Scientist: The target is a DUF2384 domain-containing protein from Cytophagales.

Target sequence: MYKNSKLYPDQDAELSTVQEAAAVYNSPFDRIRISRKGLSPVFVQDLMQSYRLNKQEVARLADVSAKTLERHFDSGRPFQGLQSDRLLELADLYLEGLGIFGSQDKFLTWLETPTIALGHVAPKDWLDTHEGIVMISDEIKRIQHGIFA

Starting binder: MTEEERKDAELVYEVFQEIIKATGGKELTPEEVQKYVKEFEERIKGFPEERRDKMLYRLQILLILGKPDN

Backbone model:
Amino acid sequence: MYKNSKLYPDQDAELSTVQEAAAVYNSPFDRIRISRKGLSPVFVQDLMQSYRLNKQEVARLADVSAKTLERHFDSGRPFQGLQSDRLLELADLYLEGLGIFGSQDKFLTWLETPTIALGHVAPKDWLDTHEGIVMISDEIKRIQHGIFA
Amino acid sequence: MTEEERKDAELVYEVFQEIIKATGGKELTPEEVQKYVKEFEERIKGFPEERRDKMLYRLQILLILGKPDN
Repeated sequence: MYKNSKLYPDQDAELSTVQEAAAVYNSPFDRIRISRKGLSPVFVQDLMQSYRLNKQEVARLADVSAKTLERHFDSGRPFQGLQSDRLLELADLYLEGLGIFGSQDKFLTWLETPTIALGHVAPKDWLDTHEGIVMISDEIKRIQHGIFA
Repeated sequence: MTEEERKDAELVYEVFQEIIKATGGKELTPEEVQKYVKEFEERIKGFPEERRDKMLYRLQILLILGKPDN
């Protein structure tokens, strides 16, 4: 069940969309609370739509098997712990990329386009680790500052 | 900025402007971006590798972002 309300101690305060993650972006207490409560399969479905990923792709990014992912979708059981931390990081990156590139299409185009600056692979190929997500976030920030230099 | 870097940047902006004019400023698909970047790569094959890589990446970013708002 989804309710869009304050993300303070409230059993009904869940993230259903990537956009809702913006409310907790700079709040470590709220992010810890969400990590412990878990991220619903509904949130993960919205994340998949944001990045245009299939189940195998999001499973790889979250470091779970596709079979495990499907069990969560079938049962409604939330993703918790390290999996929820990774999924929330990907949501943060999407929001940052959307803000800097201006649209989903532009951000995803950049993510999918191989470039020498990032090791001759597409930026999306670095997103399966925390360090990779940080590196891509830093590159997005450099693009923002360097587009007119 | 060195004179060489300025000339390279000017070439990239010239090519970017040609492509924007030819496409009417429409948003490009990844395939279209790669096509134009590859065409530019052919034009600059005589340049040293480091300069080519910088120019290609800059063109790619400009094509993805499109015309600036301000």

Nothing here is measured in a lab: the structures are computed, and each effect is judged from the predicted interface.

The first mutant combines Asp53Glu, Tyr57Trp and Leu65Ile in the binder's third helix. On the target, Asp53 rests against Ile116, Tyr57 contacts Thr115 and Ala117 and hydrogen-bonds to Glu139, and Leu65 meets Phe101 and Ile147, with a backbone hydrogen bond to Lys106. Is the predicted effect on affinity enhancing, neutral or detrimental?

Colleague: Enhancing, so this becomes the reference. The binder shifts, and Trp57 lies against the target's Trp110, Thr115, Ala117, Leu118, Pro123 and Glu139. Glu53 only grazes Ala117, while Ile65 keeps Phe101 and the backbone bond. The binder's Gln34 and Gln60 gain hydrogen bonds to the target's backbone. The larger ring may bury more nonpolar surface, but no swap is isolated.

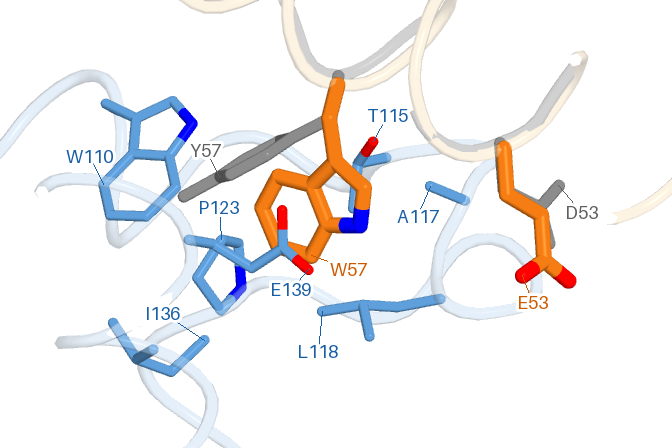
Tyr57Trp and Asp53Glu near the target's Trp110, Thr115, Ala117 and Glu139, with the old binder laid onto the new pose, old side chains gray, new ones orange and target residues blue. Dashes in these pictures mark polar contacts in a single prediction; some don't hold up in repeat predictions, and the text doesn't count them.

Scientist: Next are Ile61Tyr and Ile64Val. Both isoleucines touch the target's Phe101 and Trp110, with Ile61 also reaching Ile143 and Ile64 reaching Lys106. Is this mutant predicted to bind more tightly than the reference?

Colleague: No, far less tightly, and it has no reliable placement. Tyrosine may crowd this hydrophobic patch, or valine may underfill it.

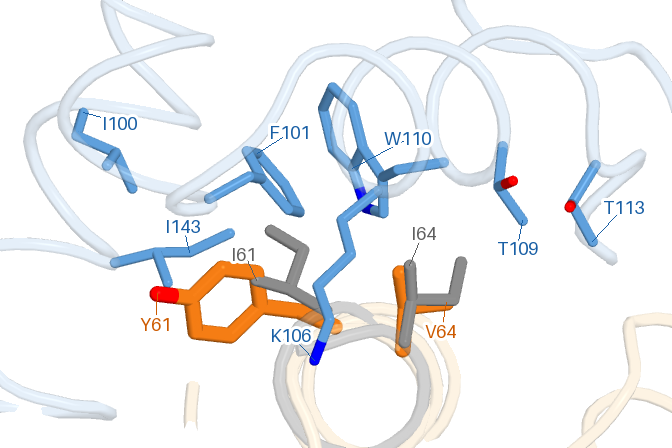
Ile61Tyr and Ile64Val by the target's Phe101, Lys106, Trp110 and Ile143.

Scientist: Phe40, in the binder's second helix, has no lasting target contact. Which way does predicted binding move with Phe40Trp?

Colleague: Essentially neither way, so the reference stays. Trp40 also makes no stable contact. The pose shifts, trading contacts at the binder's Gln34 and Glu41 for ones at Pro30, which may roughly cancel out.

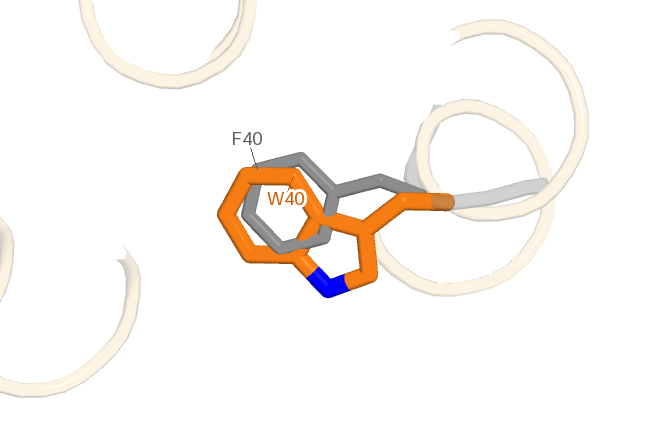
Phe40Trp, with the old binder laid onto the new pose and no target residue close enough to draw.

Scientist: Asp8, in the binder's first helix, also lacks a steady contact. Is Asp8His expected to make it stickier?

Colleague: No, likely less sticky, and it is set aside. His8 stays off the interface, while the binder moves and its Gln34 and Glu41 lose contacts. Phe40Trp loses those too without penalty, so the contacts don't explain the drop.

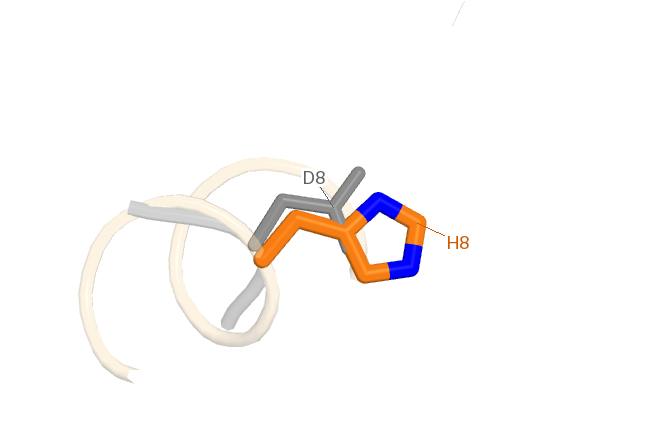
Asp8His, with the old binder laid onto the new pose and no target residue in range.

Scientist: Take Leu62Lys, Ile64Thr and Ile65Val. On the target, Leu62 touches Ile147, Ile64 sits against Phe101, Lys106 and Trp110, and Ile65 meets Phe101. How would you classify the predicted effect?

Colleague: Strongly detrimental, with no dependable pose. Adding a charge and a hydroxyl while shortening side chains probably spoils the hydrophobic fit, though the swaps can't be separated.

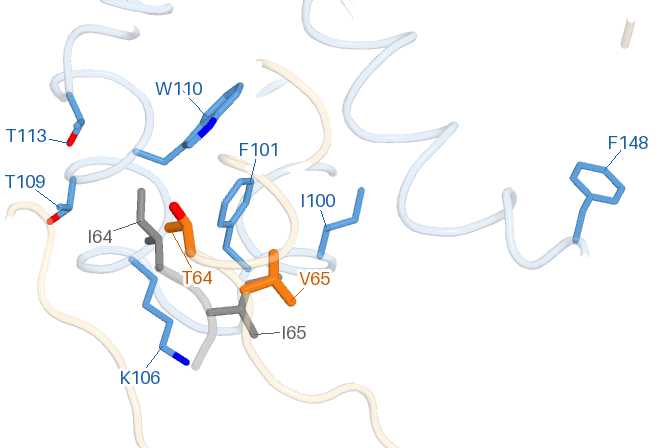
Ile64Thr and Ile65Val by the target's Phe101, Lys106, Trp110 and Phe148.

Scientist: What about Trp57Phe with Gln60Ala? Trp57 covers the patch around the target's Trp110 and Leu118, and Gln60 hydrogen-bonds to its Thr115 and the backbone of Thr113 and Pro114. Is tighter binding predicted?

Colleague: No, much weaker binding, and the docking becomes uncertain. Alanine cannot make those side-chain hydrogen bonds, and phenylalanine offers less surface than tryptophan. Either loss could matter.

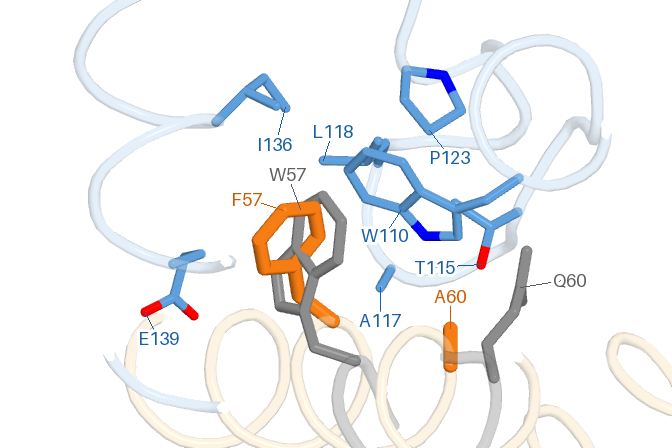
Trp57Phe and Gln60Ala by the target's Trp110, Thr115, Leu118 and Glu139.

Scientist: Now Met1Phe and Gln34Glu. Met1 has no regular contact, while Gln34, in the second helix, touches the target's Thr113 and hydrogen-bonds to its Pro114 backbone. In which direction does computed binding go?

Colleague: Sharply downward, without a trustworthy pose. Glutamate cannot donate a hydrogen bond to a backbone carbonyl as glutamine can. That is a plausible cause, though Met1Phe may contribute.

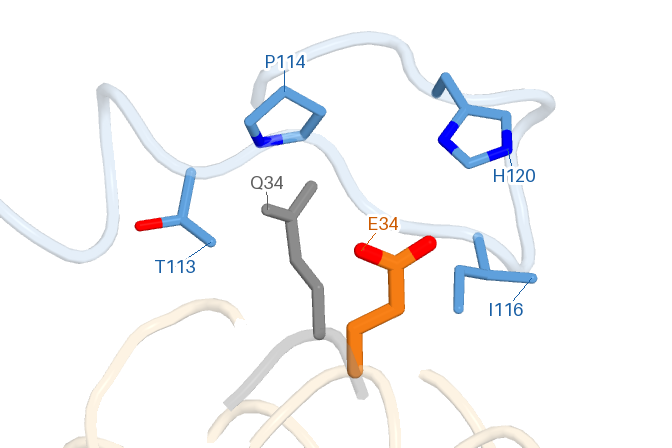
Gln34Glu beside the target's Thr113, Pro114 and Ile116.

Scientist: Consider Ala9Leu and Glu41Leu. The binder's Ala9 makes no consistent contact, and its Glu41 leans on the target's Ile116. Is the mutant predicted to be stickier?

Colleague: No, likely far less sticky, with no clear docking position. Leucine might seem a natural partner for isoleucine, so the contacts offer little explanation. A bulkier residue at position 9 could disturb the binder's own fold.

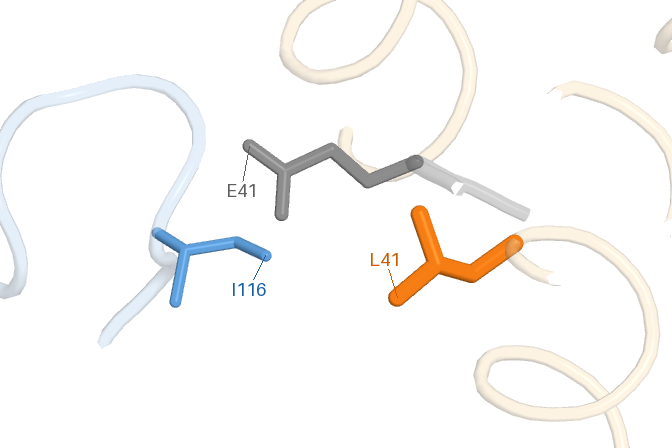
Glu41Leu beside the target's Ile116.

Scientist: Lys54, in the third helix, has no persistent target contact. Does Lys54Asp come out as enhancing, neutral or detrimental?

Colleague: Enhancing in the prediction, and it becomes the reference. Asp54 makes no steady contact either. The binder shifts, setting Pro30 against the target's Thr109 and Thr113, while Gln34 loses its backbone bond and Glu41 leaves the target's Ile116. The charge reversal presumably acts indirectly, since similar shifts bring no gain in earlier mutants.

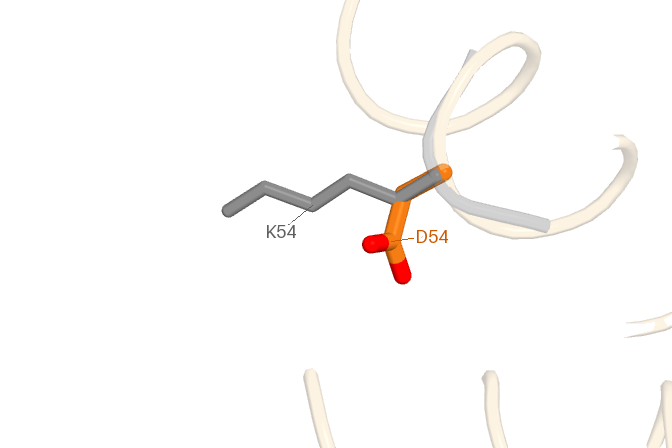
Lys54Asp, with the old binder laid onto the new pose and no target residue near enough to show.

Scientist: The binder's Val33 only brushes the target's Thr113. Is Val33Thr modelled to bind more tightly than the reference?

Colleague: No, far less tightly. Thr33 makes no lasting contact, and the binder's Pro30 also loses the target's Thr113. The two side chains are similar in shape, so this spot probably needs a nonpolar group, perhaps to support the binder's own packing.

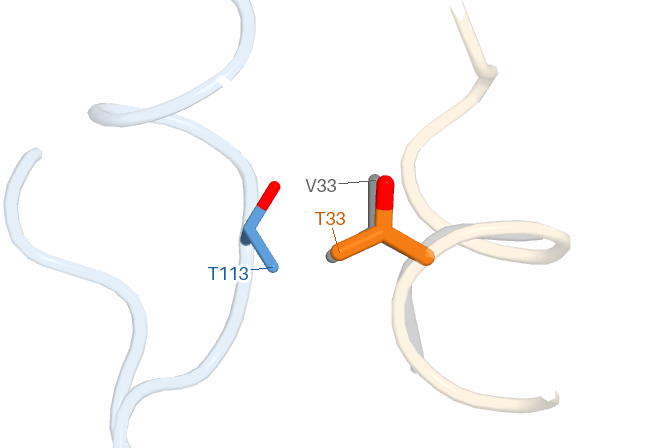
Val33Thr beside the target's Thr113.

Scientist: Asp8His now comes with Phe16Tyr. Neither first-helix residue steadily touches the target. What is the direction of any predicted change?

Colleague: Upward, and both swaps enter the reference. Neither new residue forms a stable contact, although the binder's Gln60 now also nestles against the target's Thr115. Asp8His alone is unfavorable in the earlier reference, but the background differs, so I can't simply credit Tyr16.

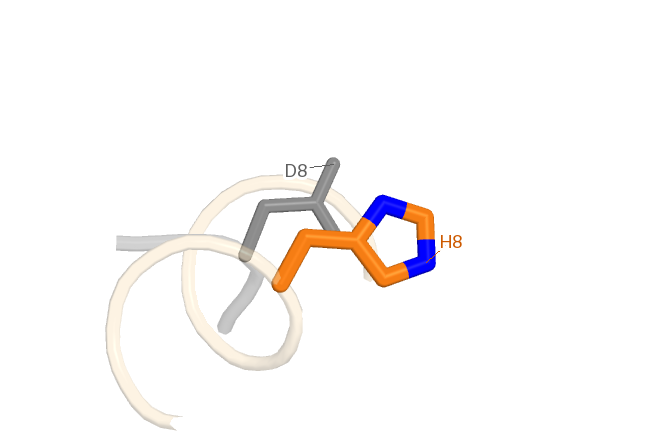
Asp8His, with no target residue close enough to draw.

Scientist: Next, Gln34Glu with Gln60Asn. Gln34 now rests on the target's Pro114. Gln60 touches its Thr113 and Thr115, hydrogen-bonding to Thr115 and the Pro114 backbone. Would you expect a stickier binder?

Colleague: No, it is predicted to be much less sticky. Glu34 keeps its contact, but Asn60 loses the hydrogen bonds and only skims the target's Trp110, Thr113 and Thr115. Asparagine is probably too short. Still, both mutants carrying Glu34 fare badly, so that charge may share the blame.

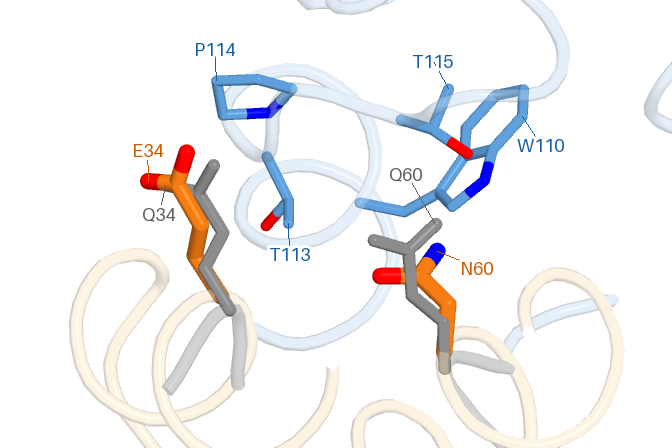
Gln60Asn and Gln34Glu by the target's Trp110, Thr113, Pro114 and Thr115.

Scientist: Then Glu53Asn and Trp57Tyr. Glu53 touches the target's Ile116, while Trp57 now hydrogen-bonds to its Glu139 and lies against Arg142, Ile143 and Ile147. Which class does the predicted effect fall into?

Colleague: Heavily detrimental, and no pose is convincing. Tyrosine does make contacts in the starting binder, but it may fill this arrangement less well than tryptophan. Asn53 could also be responsible.

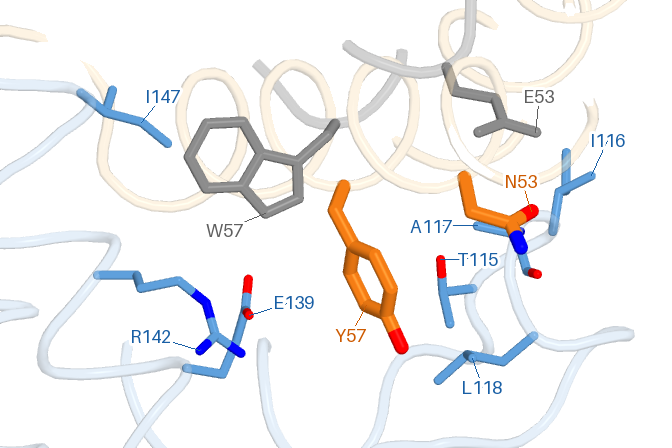
Trp57Tyr and Glu53Asn by the target's Ile116, Glu139, Arg142 and Ile147.

Scientist: Take Pro30Ala, Ile61Glu and Leu62Glu. On the target, Pro30 meets Thr109, Glu112 and Thr113, Ile61 meets Ile143 and Ile147, and Leu62 grazes Ile147. Does the prediction show tighter binding?

Colleague: No, far looser binding, with no credible placement. Burying carboxylates against isoleucines is probably costly, and losing the proline ring may add to that.

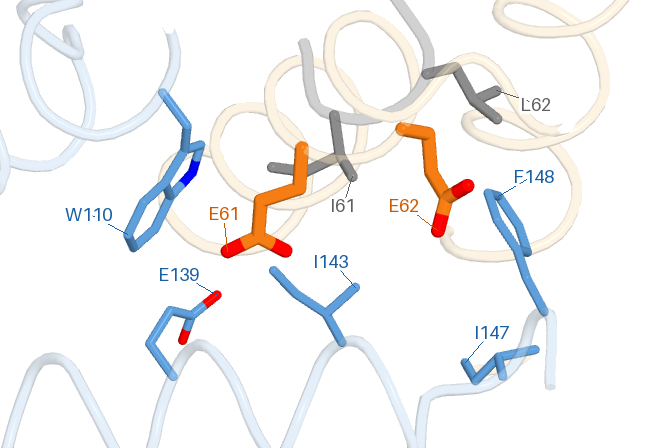
Ile61Glu and Leu62Glu by the target's Glu139, Ile143, Ile147 and Phe148.

Scientist: What about Ile61Ala, Leu62Met and Ile65Phe? Ile61 and Leu62 sit as just described. Ile65 touches the target's Phe101 and Phe148, with its backbone bonded to Lys106. Which way does modelled binding go?

Colleague: Steeply down. Ala61 hardly reaches the target's Ile143 and Ile147, and Met62 has no steady contact. Phe65 meets the target's Phe101, Lys106, Trp110 and Ile143, but loses Phe148 and the backbone bond. The binder's Ile64 also leaves Phe101. All three swaps are nonpolar, which suggests that shape matters as well.

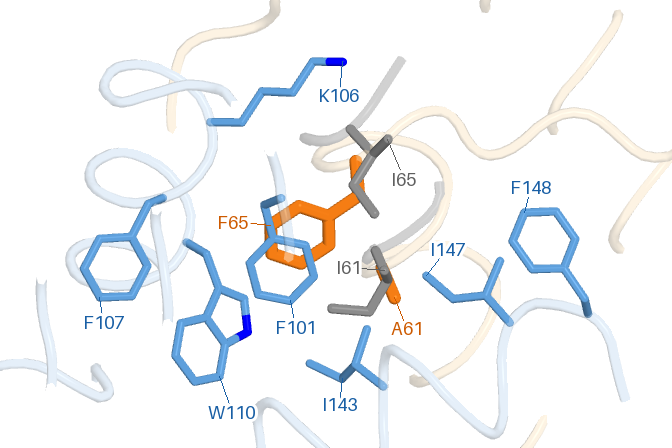
Ile65Phe and Ile61Ala by the target's Phe101, Trp110, Ile143 and Ile147.

Scientist: Glu27, in a binder loop, sits near the target's similarly charged Asp105. Is Glu27Leu likely to make the binder stickier?

Colleague: Yes, it is predicted to be stickier and becomes the reference. Leu27 settles against the target's Asp105 and Lys106. It probably removes a repulsion while adding contact with the nonpolar parts of those residues.

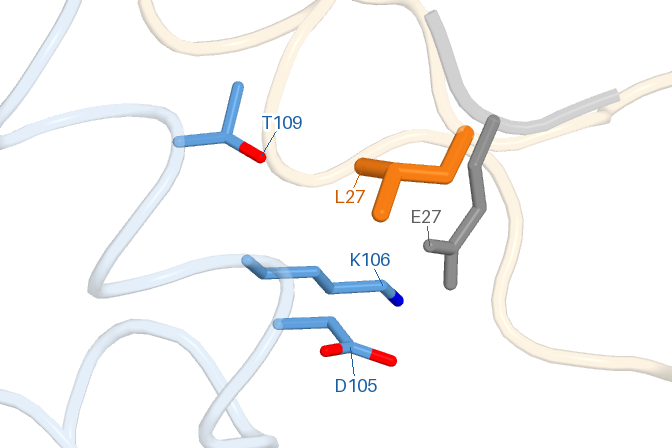
Glu27Leu beside the target's Asp105, Lys106 and Thr109.

Scientist: Which design is best overall?

Colleague: That one, carrying Asp8His, Phe16Tyr, Glu27Leu, Asp53Glu, Lys54Asp, Tyr57Trp and Leu65Ile. It is predicted to bind far better than the starting binder, and its interface is modelled with confidence.

Final binder: MTEEERKHAELVYEVYQEIIKATGGKLLTPEEVQKYVKEFEERIKGFPEERREDMLWRLQILLIIGKPDN

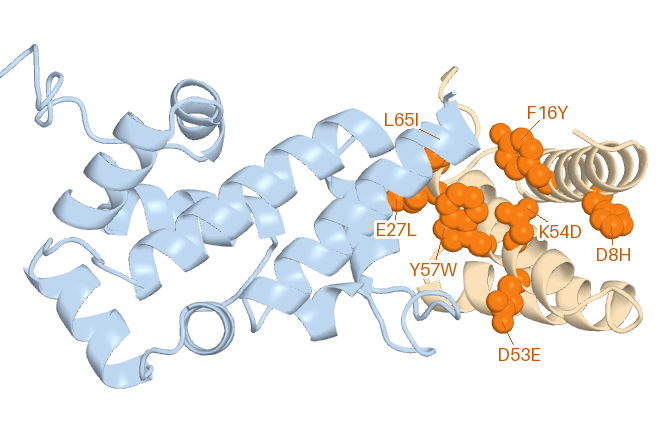
The whole final complex, with the target pale blue, the binder pale orange and side chains that differ from the start as orange spheres.

Scientist: So what does this target want from a binder?

Colleague: The predictions favor a helix with isoleucines at 61, 64 and 65, covering the target's Phe101, Trp110, Ile143, Ile147 and Phe148. They favor tryptophan at 57, combining a broad ring with a hydrogen bond to the target's Glu139, and glutamine at 60, long enough to bond with its Pro114 backbone and Thr115. Around the edge, the binder's Pro30, Val33 and Gln34 meet the target from Thr109 to Pro114, and leucine suits position 27.

They argue against an acid facing the target's Asp105 and against threonine at binder position 33. Charged, polar or resized residues on the hydrophobic face, a shorter side chain at 60 and glutamate at 34 also look unfavorable, though that evidence comes from combined swaps. Positions off the interface can move predicted binding either way, so they need checking in each new reference.